# Stepwise mutation of a nanobody against Immunity protein 70

The target is bacterial Immunity protein 70: MAVGITVGPITAEIGTGSFVHAFFSTVSVHCEPNGWGTRYPRLMNHLYQGYLSHSQAAEALEELQDAHAVLDKVSPSKVVWDVEDLSAQPPWGTNISSDITSLGNYFVSSTGRDLFALLKEILQLSIDRQKDATLG

The starting nanobody, numbered sequentially along its chain, is: QVQLVEYGGGSVQAGGYLRLSCVASGSISRIFIMGWYRQAPGKERELVASIWFGGRTNYADSVKGRFTISRDNAKNTVYLQMNSLKPEDTAVYYCAADVSNRPDGDYWGQGTQVTVSS

The structures and binding effects described here, however plausible, are computed rather than measured.

1. Note on Asn58Lys: predicted binding stays about level. In the binder's CDR2, Asn58 only grazes target Gly136, whereas lysine hydrogen-bonds to the backbones of target Ala2 and Gly136. The cost of ordering a flexible side chain may offset these bonds. The starting design remains the baseline, the best design so far, on which each step is made.

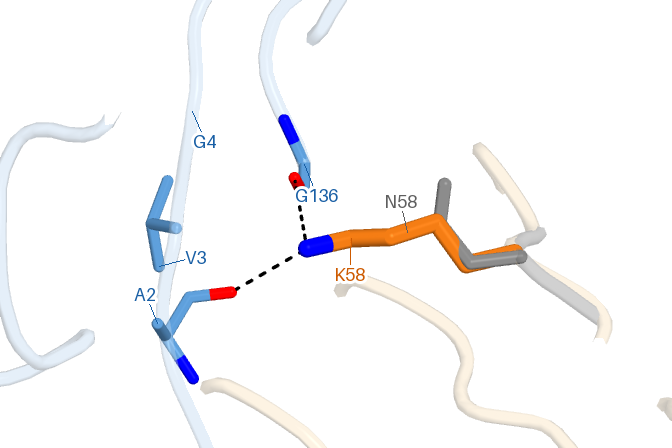
Asn58Lys, with the old side chain gray, the new one orange, and target Ala2, Val3, Gly4 and Gly136 blue. Throughout, dashed lines are the polar contacts of just the one model drawn; the text follows the consensus of the predictions, so the two can differ.

2. Arg30Trp+Gly54Arg appears highly detrimental to predicted binding. Binder Arg30, in CDR1, hydrogen-bonds to target Tyr48 and forms a salt bridge with Glu84, while CDR2 Gly54 skims target Gln49. The variant cannot be placed reliably, so lost charge pairing and added bulk are only possible explanations.

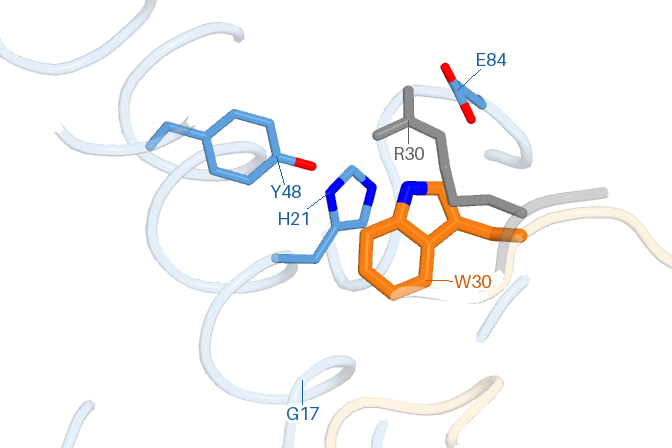
Arg30Trp laid onto the earlier pose, near target Gly17, His21, Tyr48 and Glu84.

3. On this prediction, Phe53Leu+Ser100Tyr would make binding far weaker. CDR2 Phe53 rests against target Tyr48 and Gln49, and CDR3 Ser100 brushes target Ser18 and Asp82. No dependable binding arrangement emerges, and either removing one ring or introducing the other could be responsible.

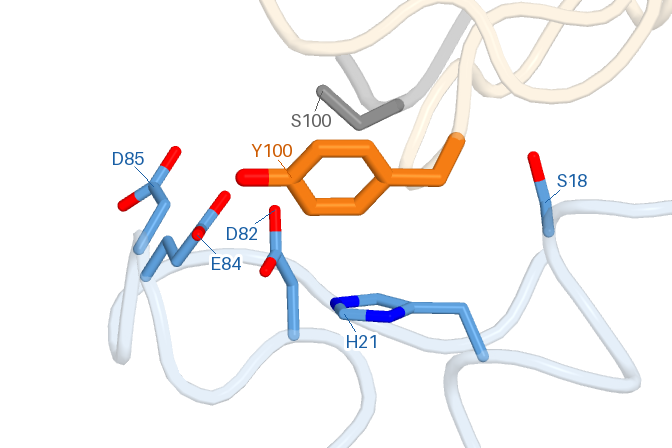
Ser100Tyr laid onto the earlier pose, near target Ser18, His21, Asp82 and Glu84.

4. Given Arg56Tyr, the variant is expected to fall short of the baseline in binding. This CDR2 position keeps target Thr134 but exchanges Gly136 for Gly50 and Tyr51, and binder Asp98 loses its hydrogen bond to target Ser18. Accommodating the ring may shift the nanobody.

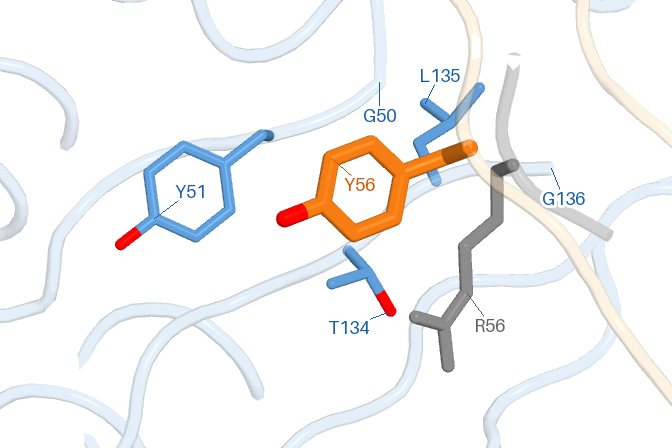
Arg56Tyr with target Gly50, Tyr51, Thr134 and Gly136.

5. Predicted affinity with Gly35Ile is severely compromised. Binder Gly35, in CDR1, lies just within reach of target Met1, and the variant's placement is uncertain. A branched side chain probably finds too little room here.

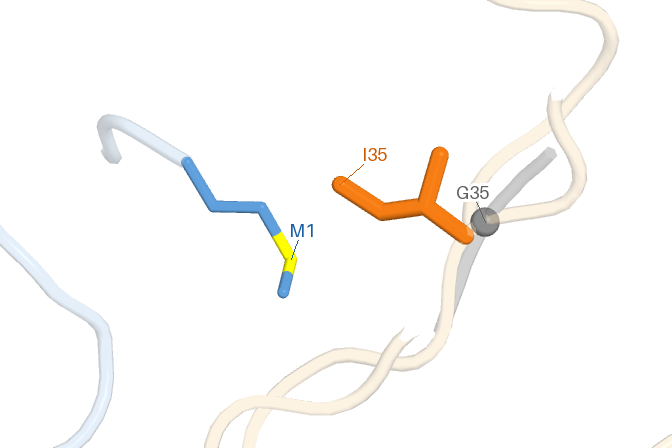
Gly35Ile beside target Met1.

6. Note on Asp98Tyr: modelled binding drops sharply. CDR3 Asp98 hydrogen-bonds to Ser18 and the Gly17 backbone in a target helix. The variant yields no trustworthy complex, plausibly because a bulky phenol cannot reproduce the geometry of a compact carboxylate.

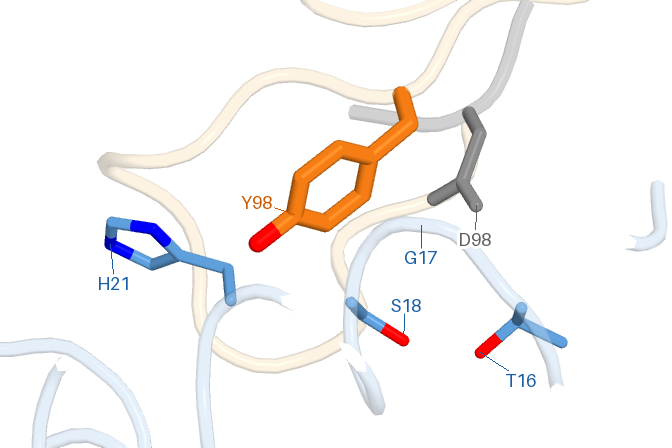
Asp98Tyr with target Thr16, Gly17, Ser18 and His21.

7. Phe53Tyr appears strongly detrimental to computed binding. Phenylalanine lies against target Tyr48 and Gln49, but tyrosine holds no persistent contact. Binder Trp52 gains packing against target Tyr48, while binder Asp98 loses its bond to target Ser18. Since only a hydroxyl is added, the site seems intolerant of extra length or polarity.

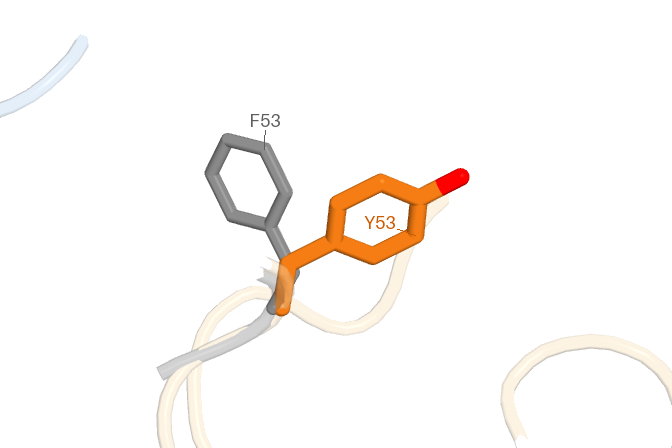
Phe53Tyr, with the old binder laid onto the new pose and no target residue near enough to draw.

8. On this prediction, Ile33Trp+Asp98Gln would make binding much weaker. CDR1 Ile33 contacts target Met1, and binder Asp98 bonds to target Gly17 and Ser18. Without a reliable structure the cause stays open, although both replacements of Asp98 accompany large losses.

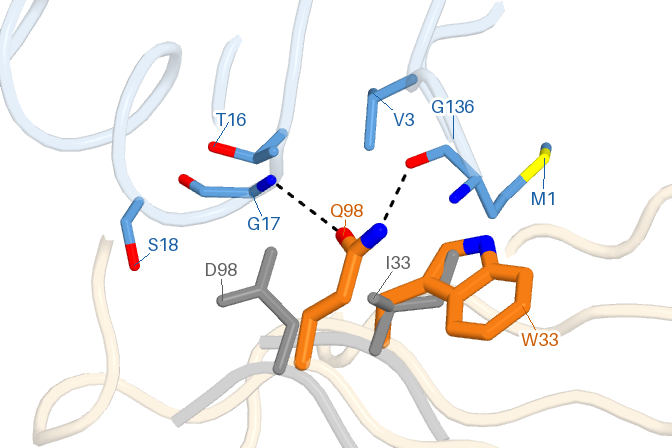
Ile33Trp+Asp98Gln with target Met1, Val3, Gly17 and Ser18.

9. Given Arg56Gly, the variant is expected to surpass the baseline in binding. Arginine lies along target Thr134 and Gly136, whereas glycine scarcely reaches Leu135 and Gly136, and binder Trp52 now also presses against target Tyr48. Removing a long, charged side chain may let CDR2 settle more comfortably. This variant becomes the baseline.

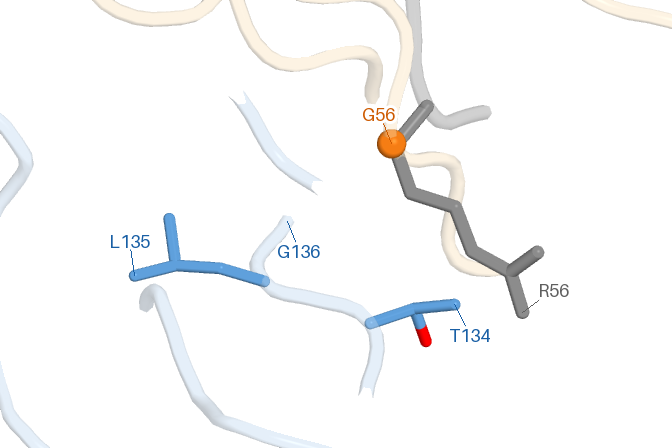
Arg56Gly with target Thr134, Leu135 and Gly136.

10. Predicted affinity with Trp52Phe+Pro103Ile is compromised. In CDR2, Phe52 retains target Val3, Gly17, Val20, Tyr48 and Leu135, but loses Gly136 and, lacking the indole NH, the hydrogen bond to the Tyr48 backbone. CDR3 Ile103 keeps target Pro91 but not Trp81. Binder Arg30 loses its bond to target Tyr48, and binder Phe53 its packing. New contacts, including a salt bridge from Arg30 to target Asp82, apparently do not compensate.

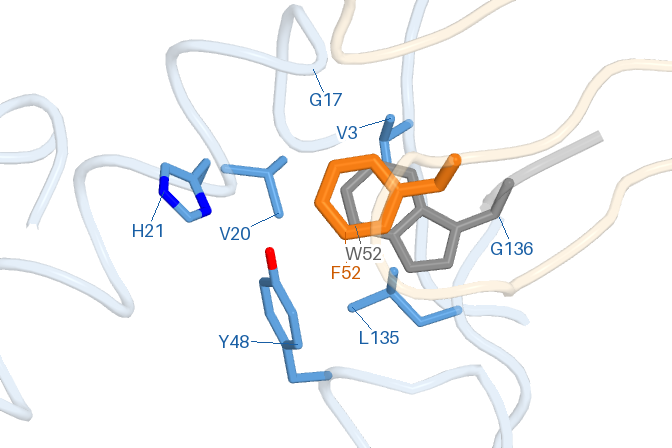
Trp52Phe among target Val3, Gly17, Val20, Tyr48, Leu135 and Gly136.

11. Note on Arg30Lys: predicted binding is essentially unchanged. Lysine only brushes target Tyr48 and Glu84, giving up arginine's hydrogen bond and salt bridge, and binder Pro103 leaves target Trp81 and Pro91. These contacts therefore seem dispensable, at least while position 30 stays positive. The baseline keeps arginine.

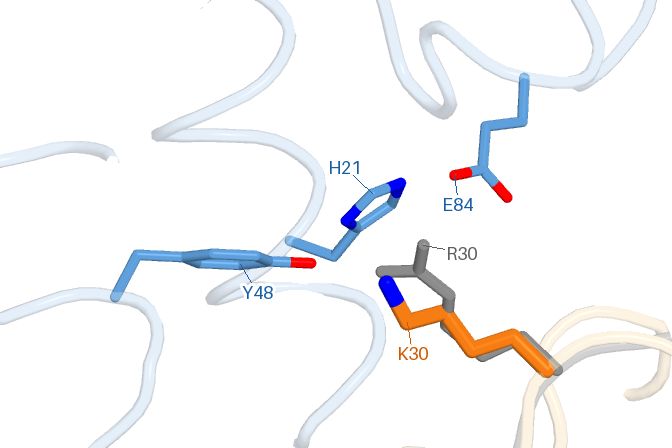
Arg30Lys with target His21, Tyr48 and Glu84.

12. Ile33Met+Asp106Leu appears beneficial to predicted binding. Binder Met33 keeps isoleucine's contacts with target Met1 and Val3 and adds Gly136. In CDR3, Leu106 trades a hydrogen bond to the backbone of target Met1 for packing against that residue. Binder Ser50 also meets Met1, and binder Asn58 bonds to the Gly136 backbone. A more hydrophobic enclosure of the target's N-terminus may explain the gain, though neither mutation is isolated. Both join the baseline.

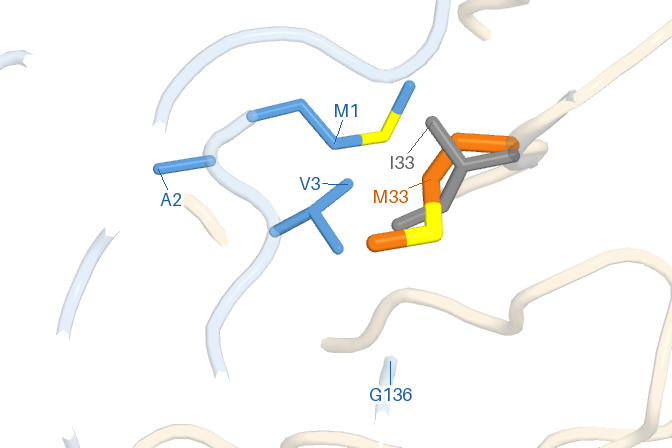
Ile33Met with target Met1, Ala2, Val3 and Gly136.

13. On this prediction, Asn58Lys+Val99Thr would leave binding much the same. Binder position 58 switches its backbone partner from target Gly136 to Ala2, CDR3 position 99 remains marginal to target Ser18, and binder Asp98 loses its bond to that serine. As in step 1, lysine brings no evident advantage, and the baseline stands.

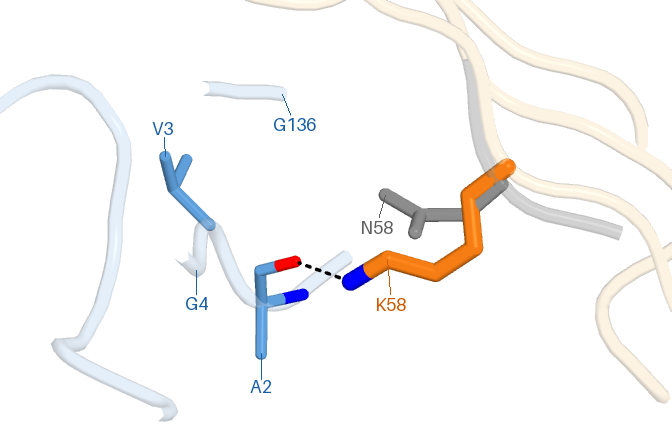
Asn58Lys with target Ala2, Val3, Gly4 and Gly136.

14. Given Ser100Ile+Leu106Met, binding is expected to fall far short of the baseline. Binder Ile100 meets target His21 and Asp82, where serine made only glancing contacts, and binder Met106 still touches target Met1. Binder Trp52 loses its packing against target Tyr48. These changes do not readily explain so large a loss.

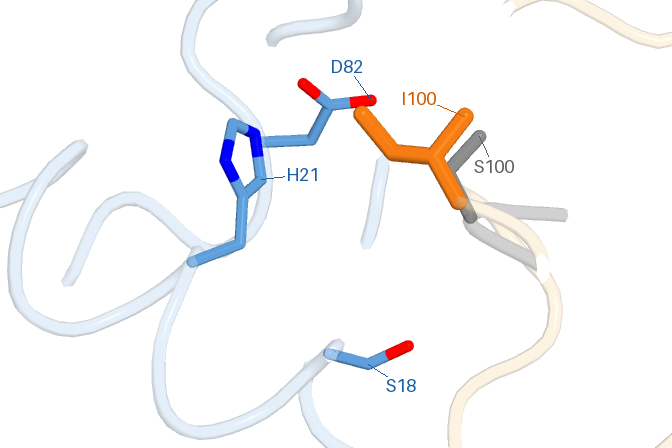
Ser100Ile with target Ser18, His21 and Asp82.

15. Predicted affinity with Gly56Val+Thr57Ala is improved. Where glycine hardly engaged, binder Val56 fits against target Gly50, Thr134, Leu135 and Gly136, although binder Trp52 no longer packs against target Tyr48. Neither residue at position 57 makes a lasting contact. Compact hydrophobic filling is a likely explanation, but alanine may also help by reshaping the loop. Both mutations are carried forward.

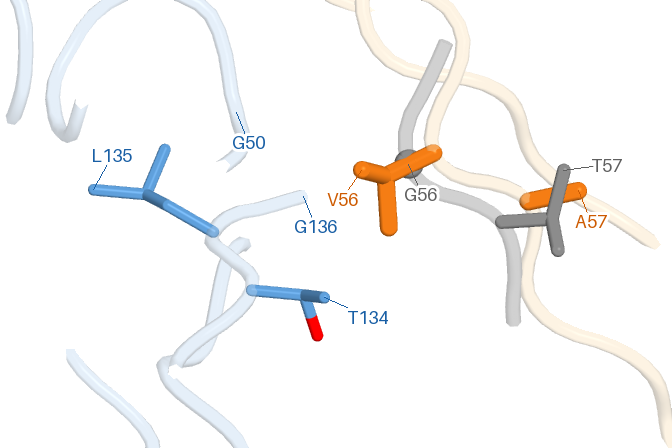
Gly56Val+Thr57Ala with target Gly50, Thr134, Leu135 and Gly136.

16. Note on Trp52Phe+Val56Arg: computed binding falls steeply. Binder Phe52 keeps only target Leu135 and Gly136, and binder Arg56 loses target Gly50. Binder Arg30, Met33 and Asp104 also shed contacts, while binder Ser100 gains a hydrogen bond to target Asp82. Steps 9 and 10 suggest that both mutations could contribute.

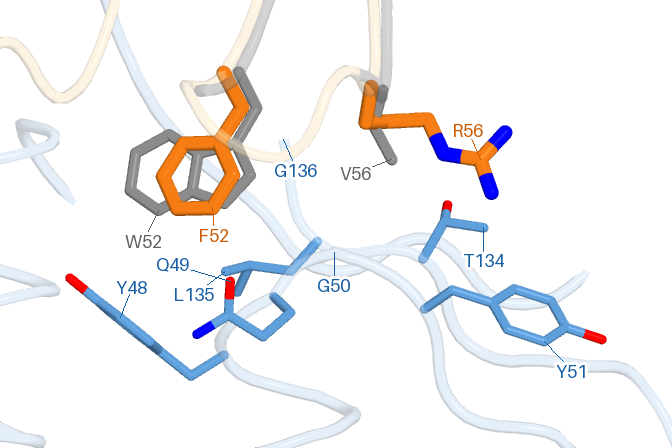
Trp52Phe+Val56Arg with target Tyr48, Gly50, Thr134, Leu135 and Gly136.

17. Ser50Leu+Leu106Phe appears very detrimental to modelled binding. Both binder positions, in CDR2 and CDR3 respectively, still contact target Met1, but binder Asp98 loses its bond to target Ser18 and binder Asp104 leaves target Pro91. Two enlarged side chains may overcrowd Met1 and displace CDR3.

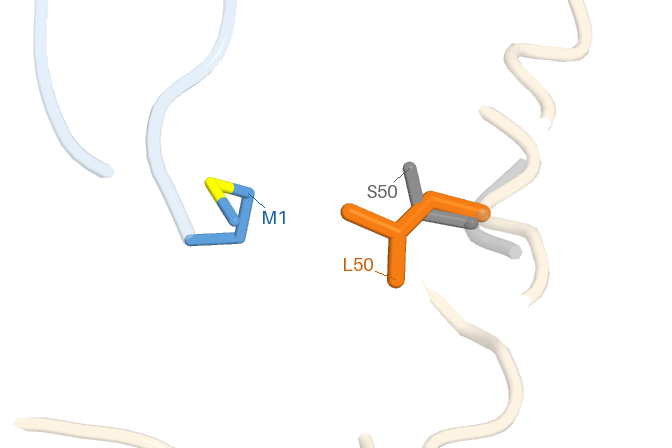
Ser50Leu beside target Met1.

18. On this prediction, Trp52Tyr would make binding far weaker. Tyrosine preserves the hydrogen bond to the target Tyr48 backbone and reaches target Gly50, but loses Gly17 and Val20, while binder Met33 parts from target Gly136. The hydrogen bond alone thus seems insufficient, pointing to the breadth of the indole ring.

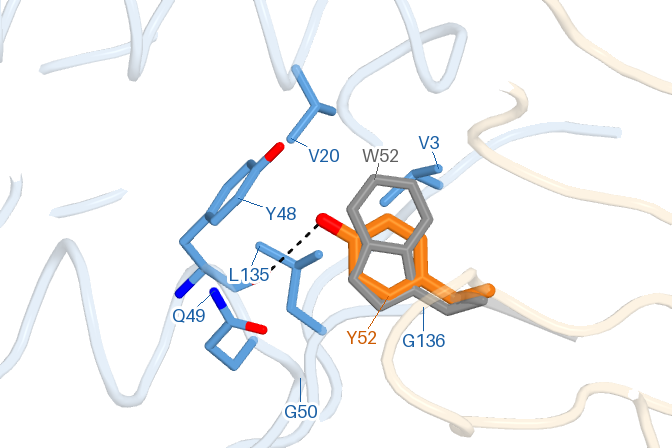
Trp52Tyr with target Val3, Val20, Tyr48, Gly50, Leu135 and Gly136.

The best design overall carries Ile33Met+Arg56Val+Thr57Ala+Asp106Leu. Its interface is confidently modelled, and it is predicted to bind far better than the starting nanobody.

Its sequence is: QVQLVEYGGGSVQAGGYLRLSCVASGSISRIFMMGWYRQAPGKERELVASIWFGGVANYADSVKGRFTISRDNAKNTVYLQMNSLKPEDTAVYYCAADVSNRPDGLYWGQGTQVTVSS

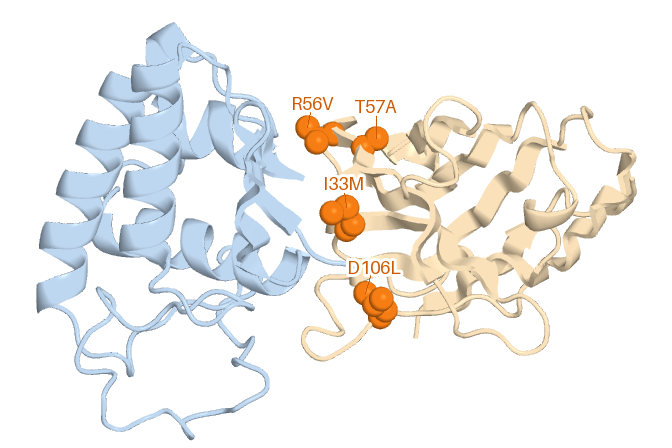
The final complex, with the target pale blue, the binder pale orange and side chains that differ from the start as orange spheres.

Against this target, the predictions favor an interface built on binder Trp52, Phe53 and Asp98. Tryptophan spans target Val3, Gly17, Val20, Leu135 and Gly136, phenylalanine covers target Tyr48 and Gln49, and aspartate hydrogen-bonds to target Gly17 and Ser18, which binder Phe32 also contacts. Around this core, they favor moderately sized hydrophobic side chains facing the target's two termini: binder Met33 with Leu106 around target Met1, and binder Val56, accompanied by Ala57, against the last strand. Lysine is tolerated at binder positions 30 and 58 without benefit.

The predictions disfavor smaller rings at binder position 52, tyrosine at 53 or 98, arginine or tyrosine at 56, and bulk at 35. Paired mutations also caution, less conclusively, against enlarging binder Ser50, Gly54 or Ser100, or placing aromatic side chains at 30, 33 or 106.